Antibody Interface Design Against a Pediococcus claussenii Protein

The target was the DUF4828 domain-containing protein of Pediococcus claussenii, possibly a single domain of it.

Target sequence: MHIISIEGVLHMVWRRISLNKLFSENRTEEAPEPVSPFFYAGTWVYQDNSTNRKHQFEIQPNYDVYLDKQLIKTQVESVTPSRLILIDNFGFKIVIRTNGRSPISIFDEANDETYAIIDSL

Starting antibody Fv, with heavy chain (HC) and light chain (LC) each numbered sequentially: VH: EVQLVESGGGLVQPDGSLRLSCAVSGYSITSYVFWNWIRQAPGKGLEWVASVDYEGDADYNPSVKGRITISRDDSKNTFYLQMNSLRAEDTAVYYCARDGDGEPPGLLIVWGQGTLVTVSS VL: DIQLTQSPSSLSASVGDRVTITCRASQSISNVGVNYLNWYQQKPGKAPKLLIYAASYLQSGVPSRFSGSGSGTDFTLTISSLQPEDFATYYCQQYRRGSLTFGQGTKVEIK

Predicted structure:
């Protein structure tokens, strides 16, 4: 027997609930510097070397993302001066890295490909 | 607070050399930012001279390329402008400035006080 | 490269006057609804001080009499009621990947 349950623990985890919570200690994670909504914003051009085609990756100030003018549904996981991490509908990451001033590459986990940003519009 | 302090300016002969320093305090020069030199000739406007990123990659204004080198020494939290083959038109106040770090692109919030370079004619 | 042209190059004004300075870019500096244009104030012997970023946003600590507007290639800095401390030179500045460019400046003098 067991449970769970319901109970105290319960449930789960349910489920999933840690037990030394947390009156004192709901934590702050690392405290990144605030990132301006204009930092990642832009239309970033990359080339897929396997097809020789250029693509436009547009990032809006609200972090809506368009690939070749088509909206891609994503959720923002993390925003720092070094990278922007988005999660697509299938749970794969899209990671935009910067040089401290602007985006320089896009990693698409779903395709396991990293694309260099070669221009901005 | 973050402070940038230029030094190394002074009177120099034409075709001479001079090295300017920008000492940074209250902030690490290895952060995800760009470090810039901006100059201003007497009675004239502002002109971007050079930038160096956190990895040591440098960009230069075409007007000074080949004569001017920007560099940095992470152990001293200092970056430099080496100026060679100096000409009368290089007479200016030289400022150091920072941009990046999640702020809007190219935004120069933190400036040094400037150091005067005079190339005698 | 993108060139920035300010107008006028200088002006004389009295305390309380409304002052308007324009900045024109040789090509658009707008993208995704963001205008990559900044305004700085510089007093003699001092480093430039940021006033406005992204064309229309006030930097922290800047008085509300300063405002910016514009998009694309045409931008304006306005001082609604000039104060004694506002006599200075004003610069527009843009950034597009790979370069930083300043306008030639507009000197605002006391009449």
């Amino acid at each position: 027997m067991h449970i769970i349950s319901i109970e105290g623990v319960l449930h789960m985890v349910w489920r999933r609930i840690s037990l030394n919570k947390l009156f004192s200690e709901n934590r702050t994670e690392e405290a990144p510097e605030p990132v301006s909504p204009f930092f990642y914003a832009g239309t970033w051009v990359y080339q897929d070397n396997s097809t020789n085609r250029k693509h436009q990756f547009e990032i809006q100030p609200n972090y809506d993302v368009y690939l070749d003018k088509q909206l891609i549904k994503t959720q923002v996981e993390s925003v720092t001066p070094s990278r922007l991490i988005l999660i697509d509908n299938f749970g794969f990451k899209i990671v935009i890295r910067t040089n401290g001033r602007s985006p320089i590459s896009i990693f698409d986990e779903a395709n396991d490909e990293t694309y260099a940003i070669i221009d901005s519009l | 607070e973050v402070q940038l302090v230029e030094s190394g300016g002074g009177l120099v002969q034409p075709d001479g050399s001079l090295r300017l320093s920008c000492a940074v305090s209250g902030y690490s020069i290895t952060s995800y930012v760009f470090w810039n030199w901006i100059r201003q000739a007497p009675g004239k406007g502002l002109e971007w001279v050079a930038s160096v990123d956190y990895e040591g990659d440098a960009d230069y204004n075409p007007s000074v390329k080949g004569r001017i080198t920007i560099s940095r020494d992470d152990s001293k939290n200092t970056f430099y402008l080496q100026m060679n083959s100096l000409r009368a038109e290089d007479t200016a106040v030289y400022y150091c400035a920072r941009d990046g770090d999640g702020e809007p692109p190219g935004l120069l919030i933190v400036w040094g006080q400037g150091t005067l370079v005079t190339v005698s004619s | 490269d993108i060139q920035l042209t300010q107008s006028p190059s200088s002006l004389s004004a009295s305390v309380g006057d409304r002052v308007t300075i324009t900045c024109r870019a040789s090509q658009s500096i707008s993208n995704v609804g963001v205008n990559y244009l900044n305004w700085y104030q510089q007093k003699p012997g001092k480093a430039p001080k940021l006033l406005i970023y992204a064309a229309s946003y006030l930097q922290s600590g800047v008085p509300s009499r300063f405002s910016g507007s514009g998009s694309g290639t045409d931008f304006t800095l306005t001082i609604s009621s000039l104060q004694p401390e506002d006599f200075a030179t004003y610069y527009c500045q843009q950034y597009r990947r790979g370069s930083l460019t300043f306008g030639q400046g507009t000197k605002v003098e006391i009449k």

All structures and binding effects came from computer models and were not measured.

In round 1, HC F34E was predicted to be very damaging. The phenylalanine in CDR-H1 had rested against the target loop of N99, G100 and R101, and with glutamate the antibody could not be placed reliably. A negative charge near an arginine might look attractive, but it apparently could not replace a broad aromatic surface.

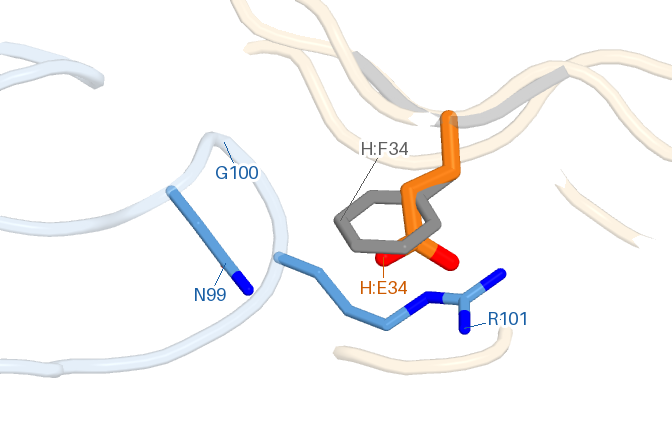
HC F34E beside target N99, G100 and R101, with the old side chain gray, the new one orange and target residues blue. Each close-up shows one of several predicted models, with close polar atoms joined by dashes; the discussion ignores those that don't recur across predictions.

Round 2 tested LC Y57T, which the calculation strongly disfavored. This CDR-L2 tyrosine had lain against target F38, whereas the variant had no dependable binding geometry. Threonine kept a hydroxyl but was probably too short to replace the contact between rings.

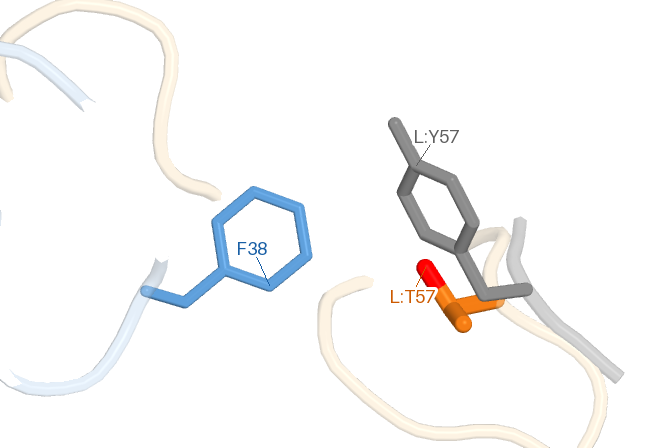
LC Y57T near target F38.

The predicted effect of HC P104I in round 3 was also strongly negative. The CDR-H3 proline had contacted target S36 and F38, and isoleucine left the pose uncertain. Both are nonpolar, so proline's compact shape or its restraint of the backbone may have mattered.

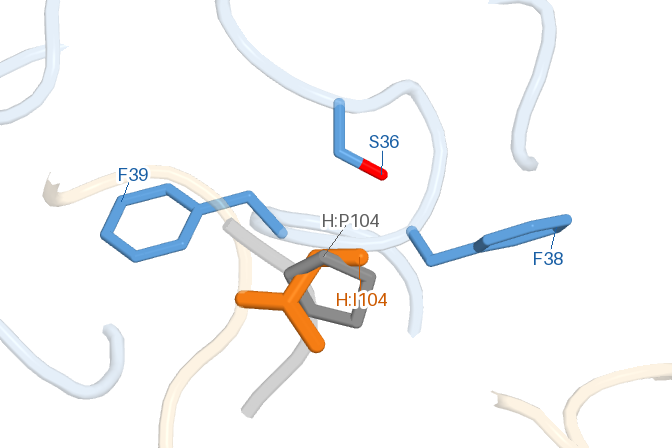
HC P104I with target S36, F38 and F39.

In round 4, HC D99L was expected to hurt badly. The aspartate in CDR-H3 had formed a salt bridge with target R101. Leucine cannot pair with a charge, which plausibly explained why no convincing complex emerged.

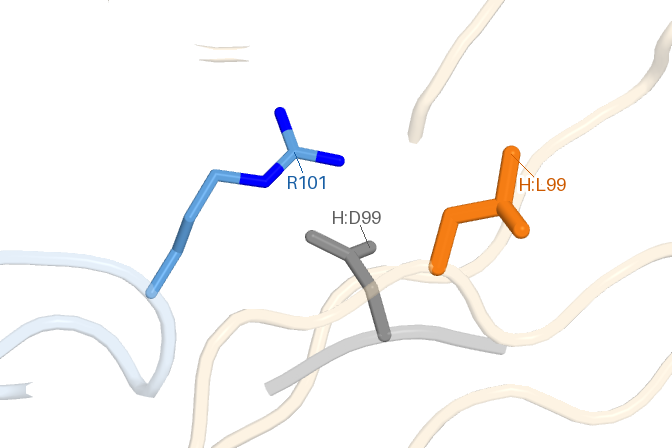
HC D99L next to target R101.

HC Y32Q, in round 5, was predicted to be highly damaging. The CDR-H1 tyrosine had covered target S82 and G100, while the glutamine variant found no well-defined pose. A flexible, polar side chain seemed a poor substitute for a flat ring against these small residues.

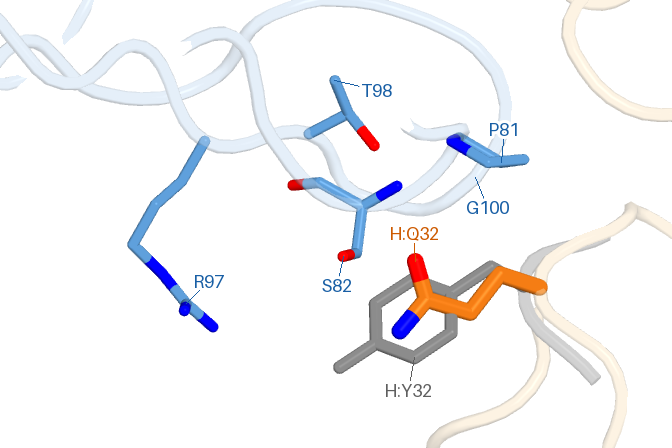
HC Y32Q among target P81, S82, T98 and G100.

The calculation disfavored HC Y54G in round 6, though less severely. Glycine removed the CDR-H2 ring that had leaned on target N99, and the pose again became unreliable. Lost packing or a looser loop could have been responsible. The starting antibody remained the best design so far.

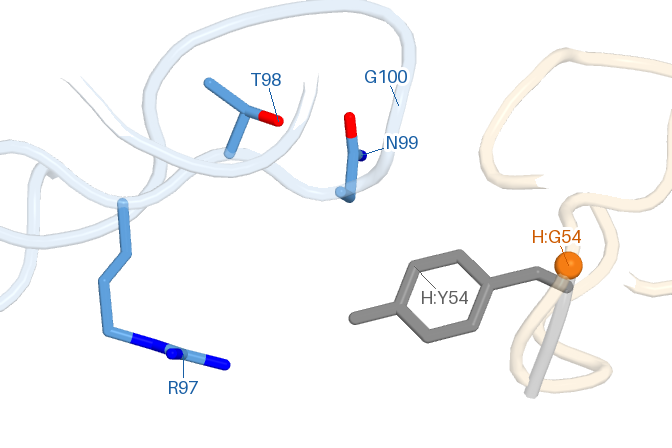
HC Y54G near target T98, N99 and G100.

In round 7, HC Y32F was predicted to be advantageous. Phenylalanine retained the tyrosine's contacts with target S82 and G100 and added T98 and N99. Together with the glutamine result, this suggested that the site needed the ring and accommodated it better without a hydroxyl. The mutation was carried forward.

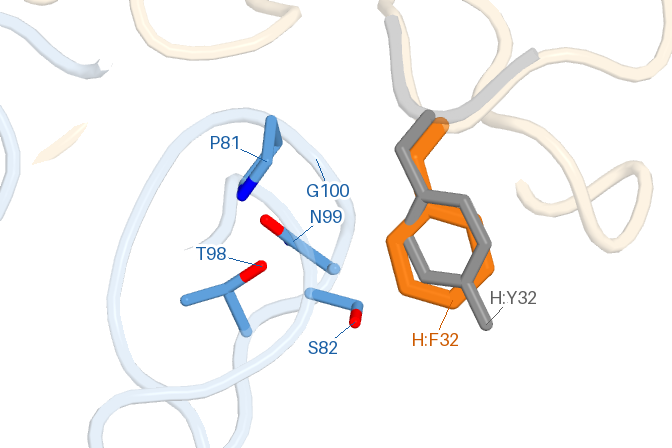
HC Y32F with target S82, T98, N99 and G100.

Round 8 introduced LC Y36R, and its predicted effect was positive. The CDR-L1 tyrosine had hydrogen-bonded to the backbone of target A41, while arginine reached the backbones of both A41 and F38. Its several hydrogen-bond donors probably suited the carbonyl oxygens of this loop. Nearby, LC N31 exchanged a hydrogen bond to the backbone of target L121 for one to that of T43. LC Y36R joined HC Y32F in the best design so far.

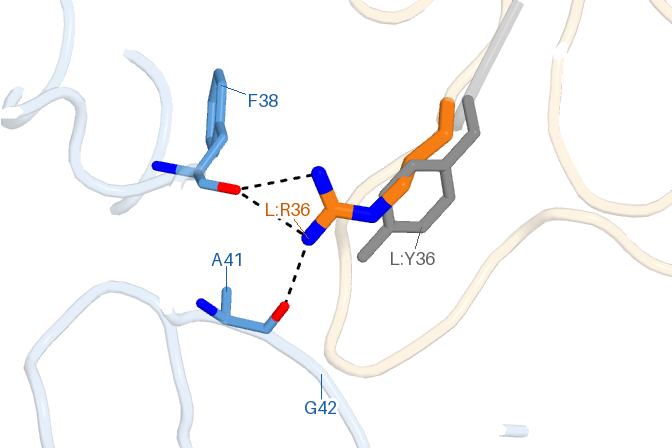
LC Y36R beside target F38, A41 and G42.

HC Y54F was predicted to be tolerated in round 9, with no clear gain, and was not retained. Phenylalanine met target N99 just as tyrosine had. Given the glycine result, the ring appeared useful and the hydroxyl dispensable.

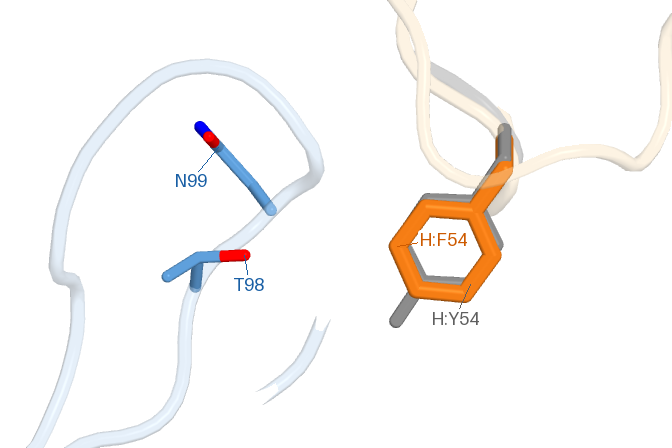
HC Y54F near target T98 and N99.

In round 10, the predicted effect of LC Y53L was about neutral. This framework tyrosine had hydrogen-bonded to H11 and R15 in a target helix and also packed against H11, whereas leucine made no persistent contact. The contacts did not explain why their loss cost so little. Tyrosine stayed.

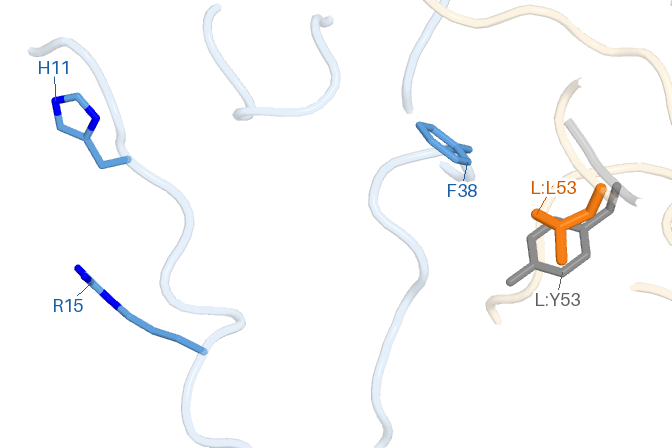
LC Y53L with target H11, R15 and F38.

LC N31D, in round 11, was expected to help. Like the asparagine in CDR-L1, aspartate touched target G42 and hydrogen-bonded to both the side chain and backbone of T43. It also packed against target T43 and L121, although LC V34 lost contact with target P61. A carboxylate is a stronger hydrogen-bond acceptor than an amide, which may have reinforced the existing bonds. The mutation was added to the best design so far.

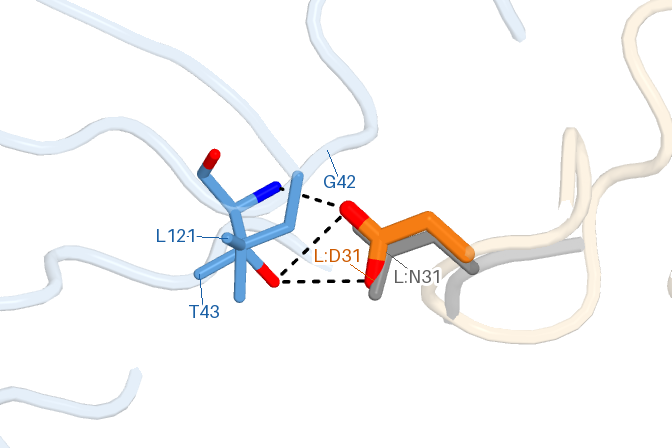
LC N31D beside target G42, T43 and L121.

The calculation neither favored nor disfavored HC F34Y in round 12. Tyrosine still lay against target N99 and R101 and gained a hydrogen bond to N99, but the contact with G100 disappeared, as did the hydrogen bond from HC S51 to target R101. These changes may have offset each other, with the ring preserving the packing that glutamate could not. Phenylalanine was kept.

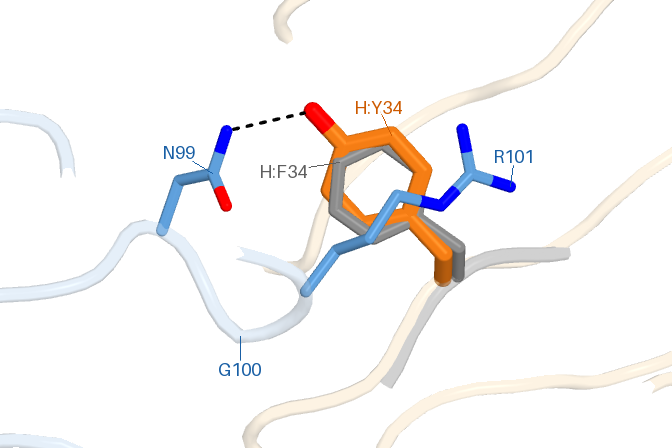
HC F34Y with target N99, G100 and R101.

In round 13, HC G102E was expected to hurt. The CDR-H3 glycine's backbone hydrogen bond to target S36 survived, and glutamate added packing against target E33, P34, V35 and P81, while LC V32 picked up target P61. However, the new carboxylate sat close to that of target E33, and repulsion may have outweighed the extra contacts. The mutation was dropped.

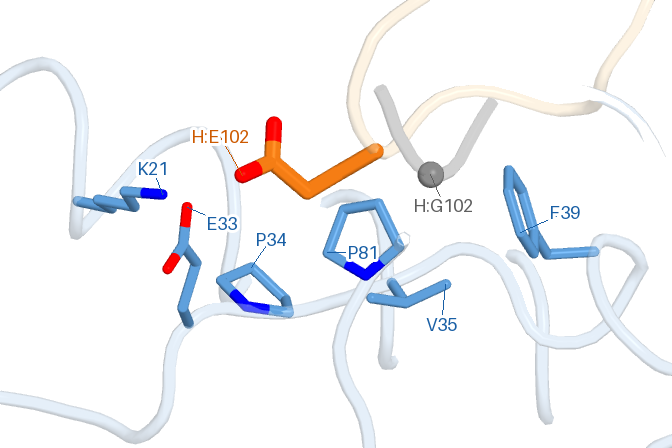
HC G102E among target E33, P34, V35 and P81.

Round 14 tested LC G98N, which was predicted to be tolerated without benefit. The CDR-L3 glycine had made no lasting contact, and asparagine only grazed target R101 and S102. Neighboring LC R97 traded its packing and backbone hydrogen bond with target I117 for a salt bridge to target D119, apparently an even exchange. Glycine was retained.

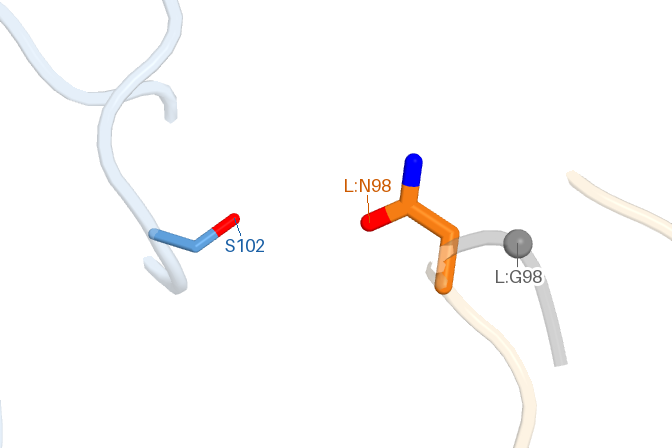
LC G98N near target S102.

The best design overall was therefore HC Y32F + LC N31D + LC Y36R. The calculation favored it strongly over the starting antibody, although confidence in its modelled interface was moderate.

Final sequence: VH: EVQLVESGGGLVQPDGSLRLSCAVSGYSITSFVFWNWIRQAPGKGLEWVASVDYEGDADYNPSVKGRITISRDDSKNTFYLQMNSLRAEDTAVYYCARDGDGEPPGLLIVWGQGTLVTVSS VL: DIQLTQSPSSLSASVGDRVTITCRASQSISDVGVNRLNWYQQKPGKAPKLLIYAASYLQSGVPSRFSGSGSGTDFTLTISSLQPEDFATYYCQQYRRGSLTFGQGTKVEIK

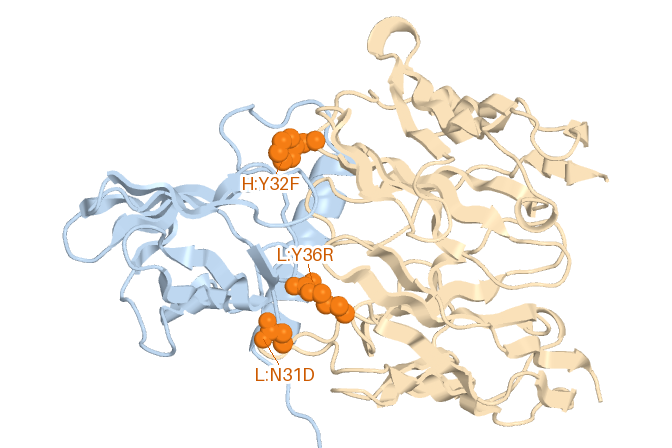
The final complex, with the target pale blue, the antibody pale orange and the side chains of HC Y32F, LC N31D and LC Y36R as orange spheres.

The predictions favored aromatic rings around the target loop from N99 to R101: phenylalanine at HC 32, and phenylalanine or tyrosine at HC 34 and HC 54. They also favored aspartate at HC 99 to pair with target R101, which received hydrogen bonds from HC N36 and HC S51 as well. Around target F38, the preferred residues were proline at HC 104 and tyrosine at LC 57. Hydrogen bonding was best served by arginine at LC 36, facing the backbone of target F38 and A41, and aspartate at LC 31, facing target T43.

LC 53 and LC 98 accepted the substitutions tried without predicted gain. The calculation argued against replacing the key rings with small or polar side chains, exchanging the HC 104 proline for isoleucine, removing the charge at HC 99, or placing an acidic side chain at HC 102, close to target E33.